How does a binder hold a surface where greasy side chains sit right beside acidic ones? Covering the first is usually favorable, while burying the second costs energy unless a polar partner stands in for water. That was the problem posed by this site on a thioredoxin family protein from Actinomycetes, where strands, a helix and loops came together.

The target had this sequence: MVQVLVLYFASCPNWPEAGRRVRHALDQVGHPETAVTFVPVETDAEAAALGLRGSPTITVDGEDLFPAVLPPAGLSCRIYPTTSGPAGVPDLPDLIAALRERARR

The starting binder was this nanobody: EVQLVESGGGLVQTGDSLRLSCAASGSTVDSNITAWFRQAPGKQRELVARVTPSGKINYADFAKVRFTISRDTAKQTVYLQMSSLRPEDTAVYYCAVFDGGKLYWGQGTQVTVSS

Predicted complex (target, then binder):
């Protein structure tokens, strides 16, 4: 069973929307059974240990879903490049593409 | 292979206490973040408490006063002491270890709190 985590720092507001989009993307790629697990992260030591690279961080089986431009580990609010400009969460098409690319591995 | 086995759940009444145990093998509780999560019917699995290798503890808000996480590294066991239980604490409680970037789960132990 593939494991999907949303690691987050509560002071960054985008993690609930990230969770909703990840849920939608998983449903669209045919994985309605895959749970999205939210993992709060509160300290820099925890961020390093859990792999939070800005909030929210989305991992699949322990790997960042968007590895090409990884910010450093930390309790910052993460910015994702999207076709409509920088955003606090990935767009749904990008999530779908990333999940499909991960499945080919 | 990481294996986690929870025990200590059961049917109890409001105000009771329970102690949950989680025996771990294939991973060490003193080298990895260990945690308890719970999942009530129809709800998302949520963090209850976790402890880092250095012993730092984090609790969810609902757990801060009533629950205590601890560990016995000699026995490779993680505990959750629950007191002043309420019907809203009814859930399956899962032990978890965060090892190599992944969470490993036990099968869970049911806690049911009647009014």
């Amino acid at each position: 069973m593939v494991q999907v985590l949303v690691l987050y720092f509560a002071s960054c507001p985008n993690w609930p929307e990230a969770g909703r989009r990840v849920r939608h993307a998983l449903d669209q790629v045919g994985h309605p059974e895959t749970a999205v697990t939210f993992v709060p992260v509160e300290t820099d030591a925890e961020a390093a240990a859990l792999g939070l690279r800005g909030s929210p961080t989305i991992t699949v089986d322990g790997e960042d879903l968007f590895p090409a431009v990884l910010p450093p580990a930390g309790l910052s609010c993460r910015i994702y490049p999207t076709t409509s400009g920088p955003a606090g969460v990935p767009d749904l098409p990008d999530l779908i593409a990333a999940l499909r690319e991960r499945a080919r591995r | 292979e990481v294996q986690l086995v929870e025990s200590g759940g059961g049917l109890v009444q409001t105000g009771d206490s329970l102690r949950l145990s989680c025996a771990a093998s294939g991973s060490t509780v003193d080298s990895n973040i260990t945690a308890w999560f719970r999942q009530a019917p129809g709800k998302q699995r949520e963090l209850v408490a976790r402890v880092t290798p250095s012993g730092k503890i984090n609790y969810a808000d609902f757990a801060k006063v009533r629950f205590t996480i601890s560990r016995d590294t000699a026995k490779q066991t993680v505990y959750l002491q629950m007191s002043s239980l309420r019907p809203e604490d009814t859930a399956v409680y899962y032990c978890a270890v965060f090892d190599g970037g992944k969470l490993y789960w036990g099968q869970g132990t049911q806690v049911t709190v009647s009014s």

Every structure here was modelled, and every binding outcome was predicted from the modelled interface rather than measured. Numbering runs sequentially along each chain, with no antibody scheme.

At the start, the binder's CDR1 laid I33 against target A49 and L50. In CDR2, R50 and N58 met target E46 and E42. In CDR3, F98, K102 and L103 rested on target L50, D61 and L5, while framework residues Q44, L47 and W105 covered target F38, P40 and T37. Each design was made from, and compared with, the best one so far, which I will call the parent.

The first design carried N58→H in CDR2, and predicted binding was much stronger. Asparagine had hydrogen-bonded to E42 in a target loop. Histidine kept that bond and also lay against the glutamate, so its ring probably added contact surface without giving up a polar partner. H58 was carried forward.

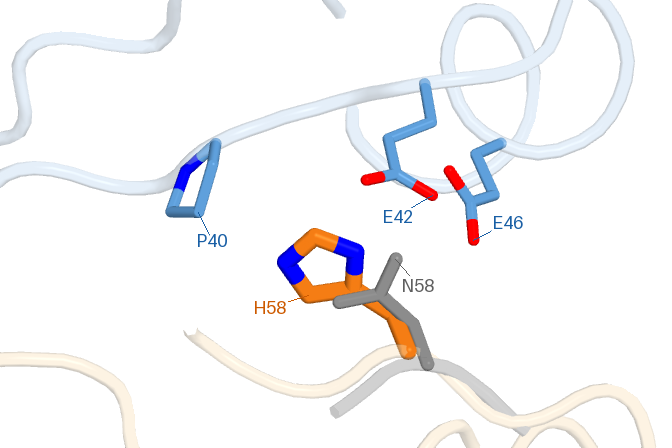
N58→H is shown with the old side chain in gray, the new one in orange, and target P40, E42 and E46 in blue. Only one of the repeated predictions is pictured each time, with dashes for its possible hydrogen bonds; a bond that most other predictions lack is treated as absent in the text.

In CDR3, G101→Y was predicted to destabilize the complex severely. Glycine had only grazed target L5 and G62, and with tyrosine the binder could not be placed reliably. This loop may have depended on glycine's small size or backbone freedom.

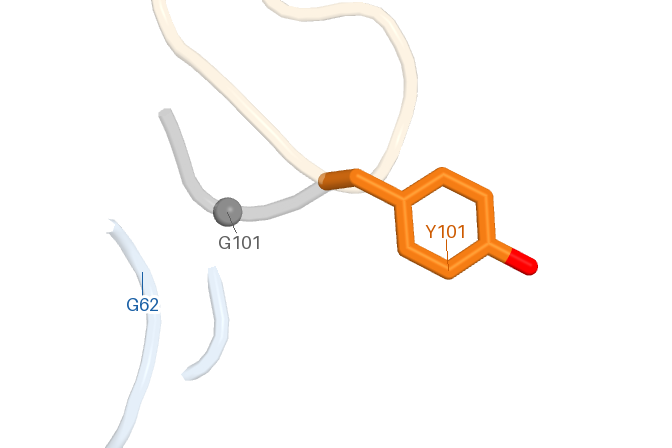
G101→Y is laid onto the parent's pose beside target G62.

The next design, with F98→Y in CDR3, was expected to be a weaker binder. Phenylalanine had rested on target V39 and L50. Tyrosine stayed on L50 and hydrogen-bonded to its backbone, but left V39. In this parent, the new bond apparently did not repay the lost hydrophobic contact.

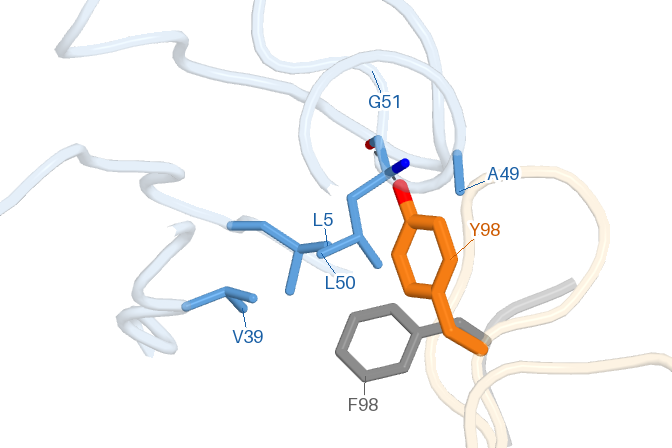
F98→Y is shown with target L5, V39, A49, L50 and G51.

With K102→S, also in CDR3, predicted binding was far weaker. Lysine had lain against target D61, whereas the short serine merely brushed Q3, D61 and G62 on the target. Reach, and perhaps positive charge near the aspartate, seemed to matter.

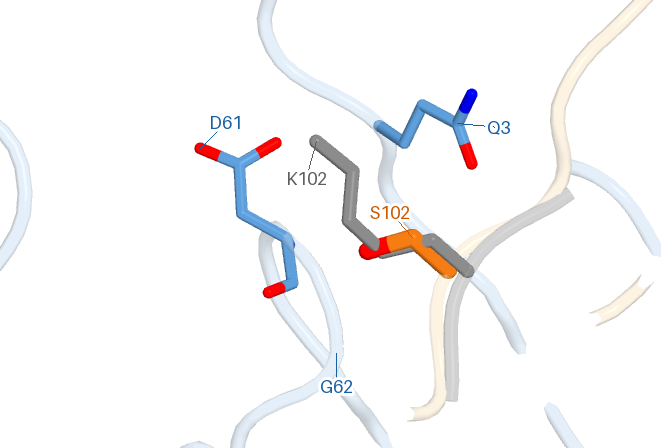
K102→S appears beside target Q3, D61 and G62.

The replacement G101→S was predicted to be very harmful. Glycine's faint contact with target L5 and G62 gave way to a complex with no dependable arrangement. Since small serine fared poorly just as tyrosine had, backbone conformation seemed a likelier cause than bulk alone.

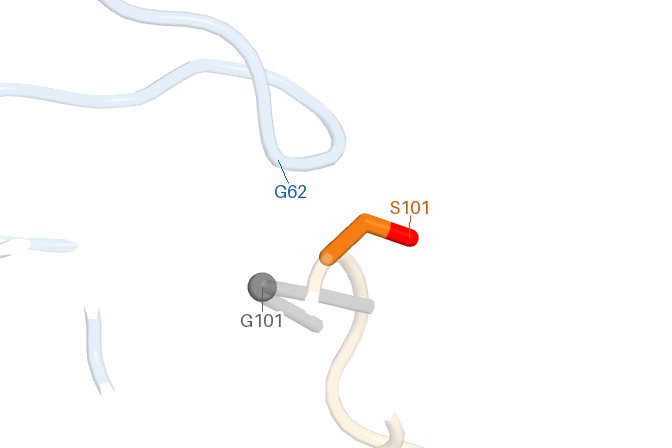
G101→S is shown near target G62.

A design combining F98→Y, G101→Y and L103→I was expected to bind much more weakly. The parent's L103 had touched target L5 and made a backbone hydrogen bond to target Q3. The variant gave no trustworthy structure, so the loss could not be divided among the replacements, although both tyrosines had been unfavorable singly.

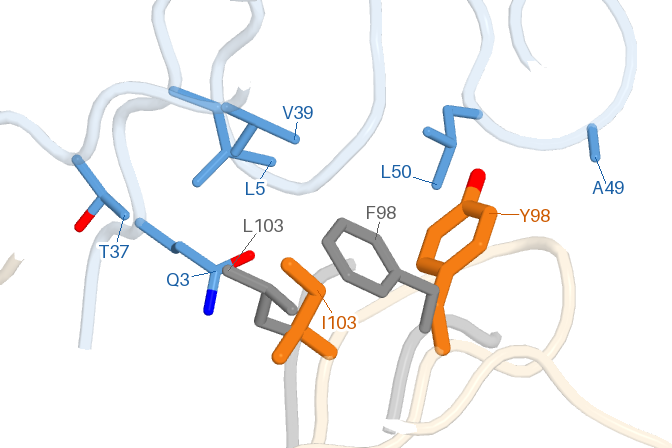
L103→I and F98→Y are laid onto the parent's pose near target Q3, L5, V39 and L50.

In CDR1, I33→P was predicted to be harmless, leaving binding about the same. Isoleucine had touched target L50. Proline touched both A49 and L50 on that helix, and binder R50 also gained contact with target L50. Either nonpolar side chain seemed adequate, and the parent kept I33.

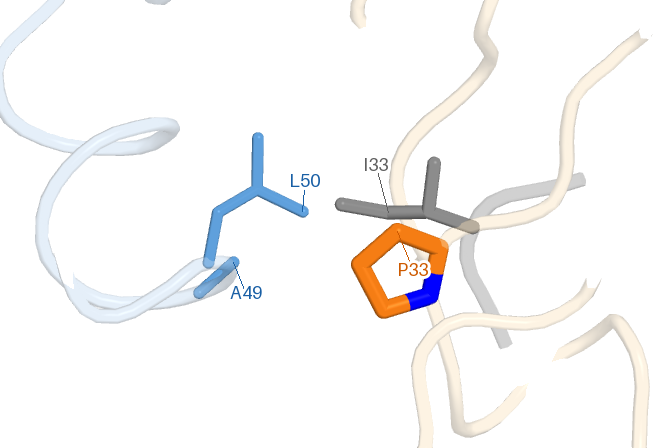
I33→P is shown with target A49 and L50.

Together, R50→H, F98→H and L103→Q were predicted to destabilize the complex greatly. Binder R50 had formed a salt bridge with target E46 and a hydrogen bond to the backbone of target P40, while the other two had covered target V39, L50 and L5. No convincing pose remained, plausibly because charge pairing and hydrophobic surface were removed at once.

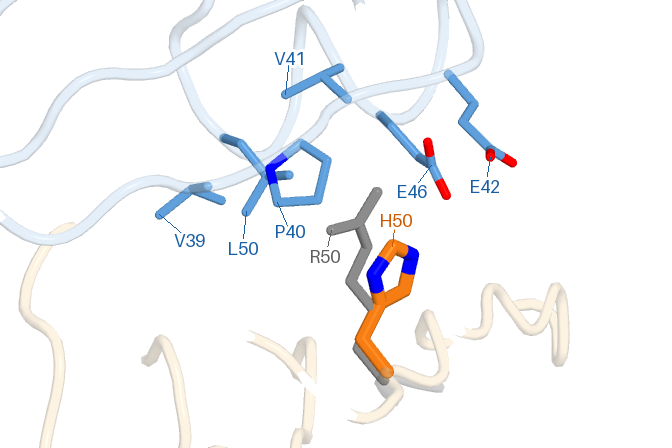
R50→H is laid onto the parent's pose near target P40, E42, E46 and L50.

Predicted binding was also far weaker with R50→N alone. The binder no longer settled into a reliable position. Asparagine is neutral and much shorter than arginine, so it presumably could not reproduce the links to target E46 and the P40 backbone.

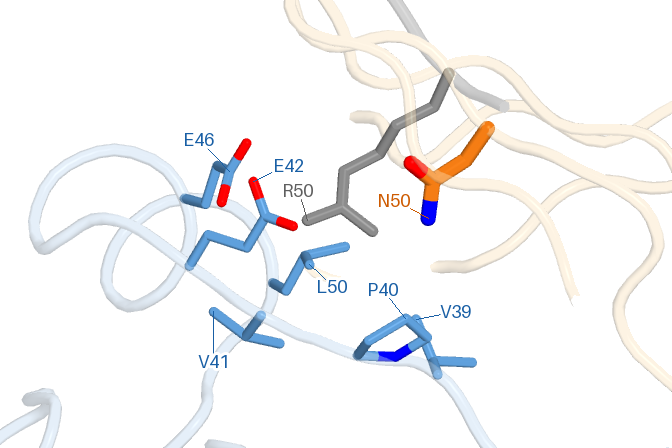
R50→N appears with target P40, E42, E46 and L50.

The design with G100→S, G101→Y and L103→I was expected to be a stronger binder. Where glycine had hardly made contact, Y101 spread over target A49, L50, G51 and G62, at the end of the helix and the nearby loops. Target glycines leave backbone exposed, which can suit a flat ring. Binder I103 preserved leucine's contacts with target Q3 and L5, and S100, like the glycine before it, only skimmed target G62. Tyrosine at 101 had been unfavorable alone, so the gain belonged to the combination, and all three replacements joined H58 in the parent.

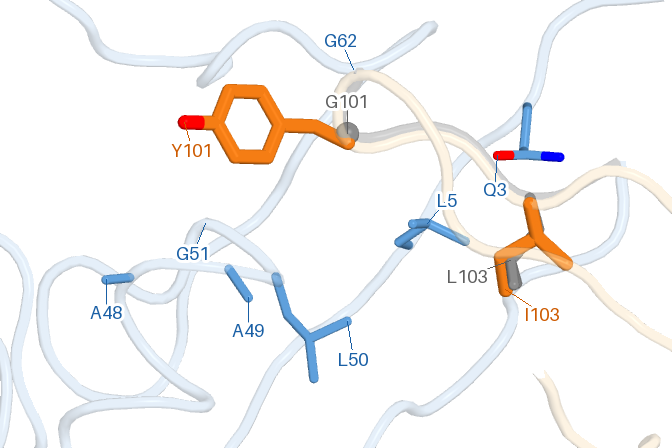
G101→Y and L103→I are shown with target Q3, L5, A49, L50, G51 and G62.

The replacement I103→N was predicted to be highly harmful. Isoleucine's backbone bond to target Q3 and its contact with L5 disappeared, and the binder adopted a different pose, with asparagine against target P40 and bonded to its backbone. A hydrophobic side chain here probably helped hold CDR3 in register.

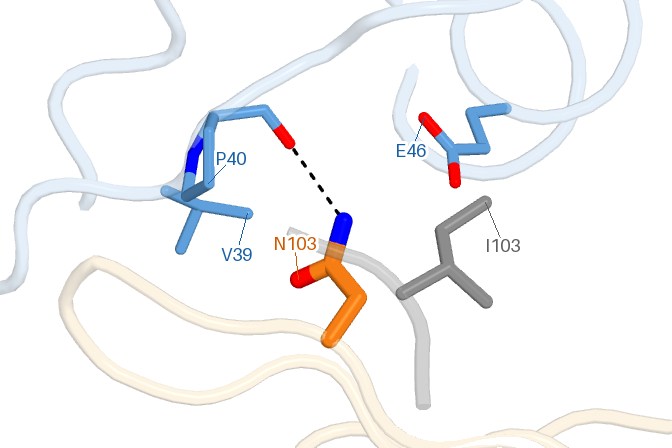
I103→N is shown near target V39, P40 and E46, with the old binder laid onto the new pose.

On this parent, F98→Y was predicted to stabilize the complex. Tyrosine kept both of phenylalanine's contacts, target V39 and L50, while the surroundings adjusted. Binder I33 moved from target L50 to A45 and E46. Binder R50 gained packing against target E46 but lost its bond to the P40 backbone, and Y101 stopped packing against target A49. The same replacement had earlier lost V39, so the remodelled CDR3 may have seated the ring differently. Y98 was carried forward.

Notice that this design differed from the unfavorable combination of F98→Y, G101→Y and L103→I only by G100→S. Serine therefore mattered in this setting. Its scant contacts did not explain why, though an effect on loop shape was plausible.

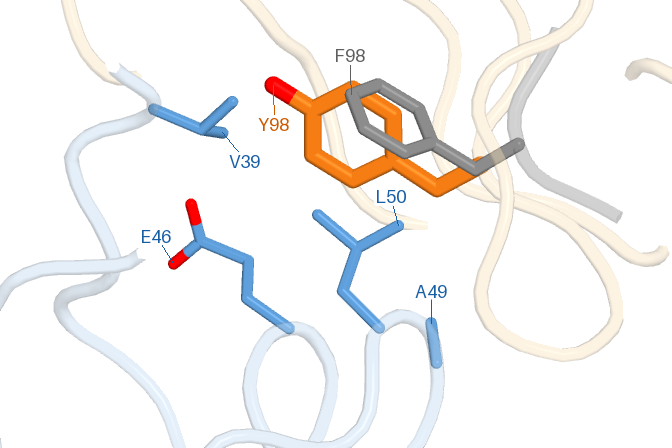
F98→Y is shown with target V39, E46, A49 and L50.

With H58→W, Y101→F and I103→Y, predicted binding was much weaker. Tryptophan retained contact with target E42, hydrogen-bonded to it and reached P40. Phenylalanine stayed on target L50, G51 and G62 but lacked the backbone-to-backbone bond that Y101 had made with target A49. Y103 kept the contacts with target Q3 and L5, and binder F37 gained target T37. Meanwhile, binder I33 returned to target L50, and R50 traded its packing on target E46 for the P40 backbone bond. So many surviving contacts offered no clear explanation, and no single replacement could be blamed.

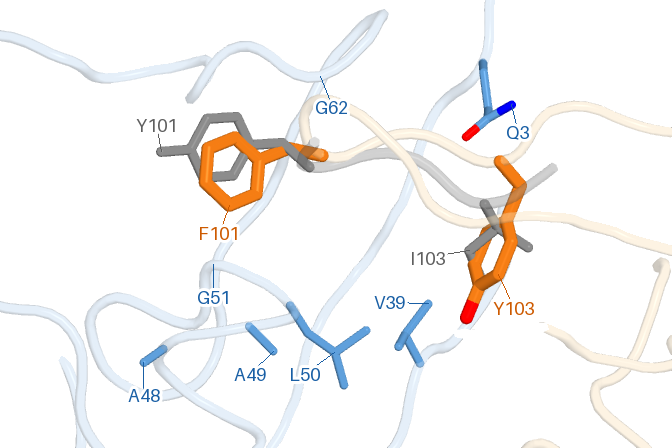
Y101→F and I103→Y appear with target Q3, V39, A49, L50, G51 and G62.

A design bearing K56→N, S100→A and I103→L was expected to be a far weaker binder. Position 56 in CDR2 lost a glancing contact with target T43, and position 100 shifted its light touch from target A49 to G62. Leucine kept the backbone bond to target Q3 but came off L5. Binder I33 and R50 again gave up their packing on target E46, and Y101 regained packing on target A49.

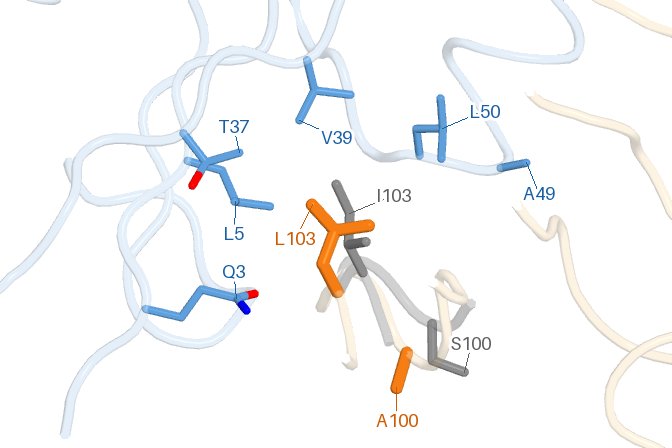
I103→L and S100→A are shown with target Q3, L5, V39, A49 and L50.

By itself, I103→L was predicted to be very harmful, so it could have accounted for the preceding result. Again the bond to target Q3 survived, contact with L5 went, and binder I33 and R50 shifted in the same way. Leucine had reached target L5 in the starting design, which suggested that the altered loop specifically suited isoleucine, with its branch closer to the backbone.

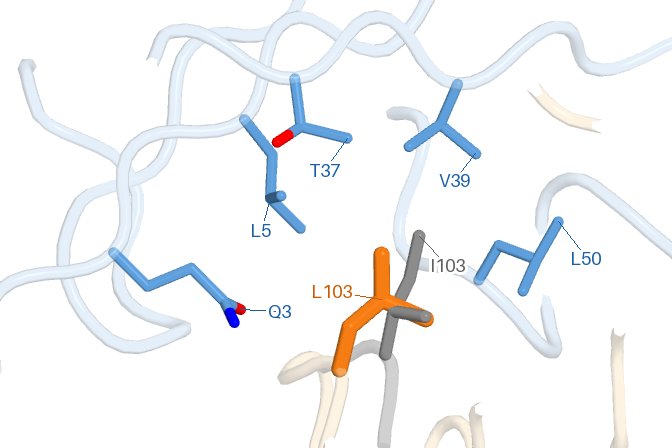
I103→L is shown with target Q3, L5, T37, V39 and L50.

Made in the current parent, R50→N was predicted to destabilize the complex sharply. Arginine had both lain against target E46 and formed a salt bridge with it, and asparagine left the binder's placement uncertain. The changes in CDR3 had apparently not made this charge pair dispensable.

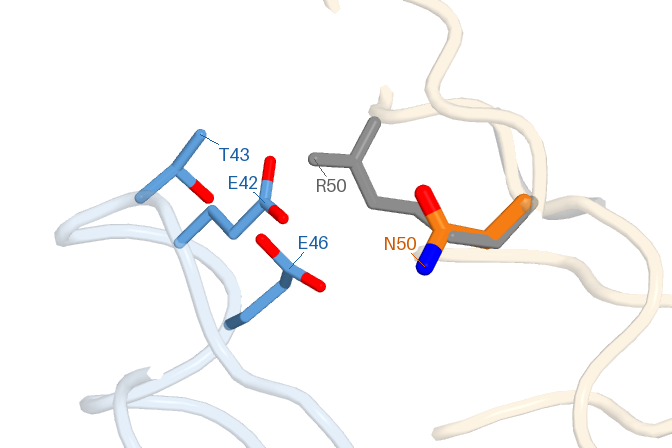
R50→N is laid onto the parent's pose beside target E42, T43 and E46.

The combination of R50→A, Y101→E and K102→S made predicted binding far weaker. The old residues had engaged target E46, the patch around L50, and D61, and no credible complex emerged without them. Removing two positive charges and adding a negative one probably suited this acidic site poorly, though lost packing could also have contributed.

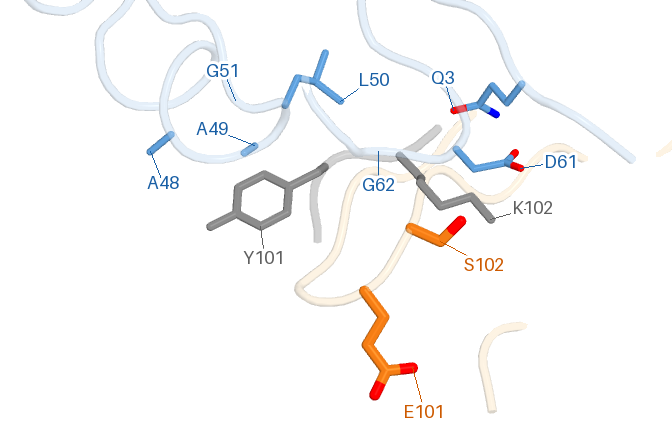
Y101→E and K102→S are laid onto the parent's pose near target A49, L50, G51, D61 and G62.

With Y98→L, the design was expected to be a much weaker binder. Tyrosine had spanned target V39 and L50, whereas leucine yielded no well-defined pose. Both phenylalanine and tyrosine had supported a modelled complex, so this position seemed to need an aromatic ring's reach and shape as well as hydrophobicity.

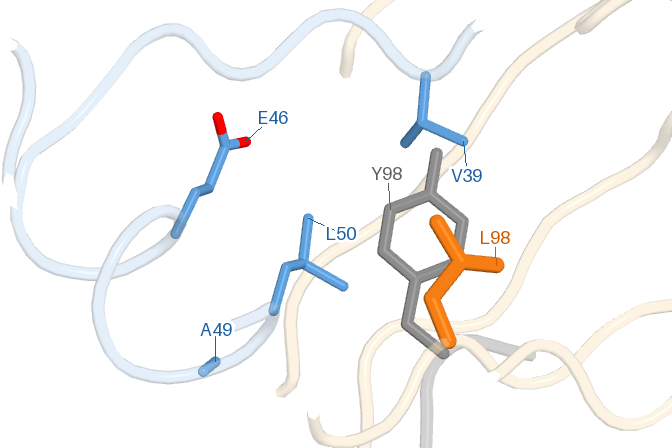
Y98→L appears with target V39, E46, A49 and L50.

The replacements H58→E, Y101→G and I103→L were jointly predicted to be very harmful. The binder took another orientation, in which position 58 left target E42 for a salt bridge with target R53. Glycine at 101 made no lasting contact, and position 103 moved from target Q3 and L5 to E46 and A49. Charge repulsion and lost CDR3 packing may both have disfavored the former arrangement.

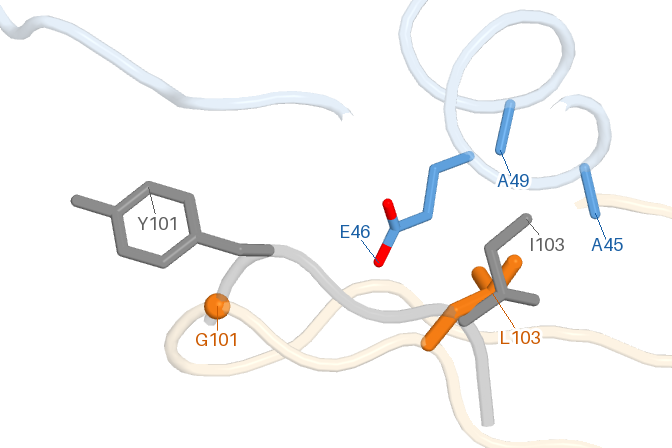
I103→L and Y101→G are shown near target A45, E46 and A49, with the old binder laid onto the new pose.

The best design overall carried N58→H, F98→Y, G100→S, G101→Y and L103→I. Its interface was modelled with confidence, and its predicted binding was far stronger than that of the starting nanobody.

Its sequence was: EVQLVESGGGLVQTGDSLRLSCAASGSTVDSNITAWFRQAPGKQRELVARVTPSGKIHYADFAKVRFTISRDTAKQTVYLQMSSLRPEDTAVYYCAVYDSYKIYWGQGTQVTVSS

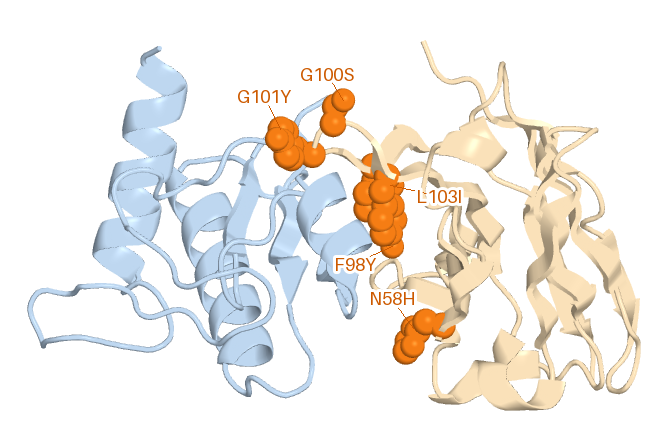
The whole final complex is shown with the target in pale blue, the binder in pale orange, and the side chains that differ from the start as orange spheres.

So what did this target want? At its acidic residues, the predictions favored binder R50 paired with target E46, H58 against target E42, and the long K102 against target D61. On its nonpolar surface, they favored an aromatic ring at binder position 98 across target V39 and L50, and isoleucine at 103 on target L5, with a backbone bond to Q3. Binder Y101 over target L50, G51 and G62 was favored in company with S100 and I103, and only in that loop did tyrosine beat phenylalanine at 98. Framework Q44, L47 and W105 completed the interface, while binder position 33 tolerated proline in an earlier parent.

The predictions argued against shortening binder R50 or K102, removing the ring at 98, putting asparagine or leucine at 103 in the remodelled loop, and, less certainly, adding acids to the binding face. Above all, they favored treating CDR3 as a unit, because the same replacement could help or harm depending on its neighbors.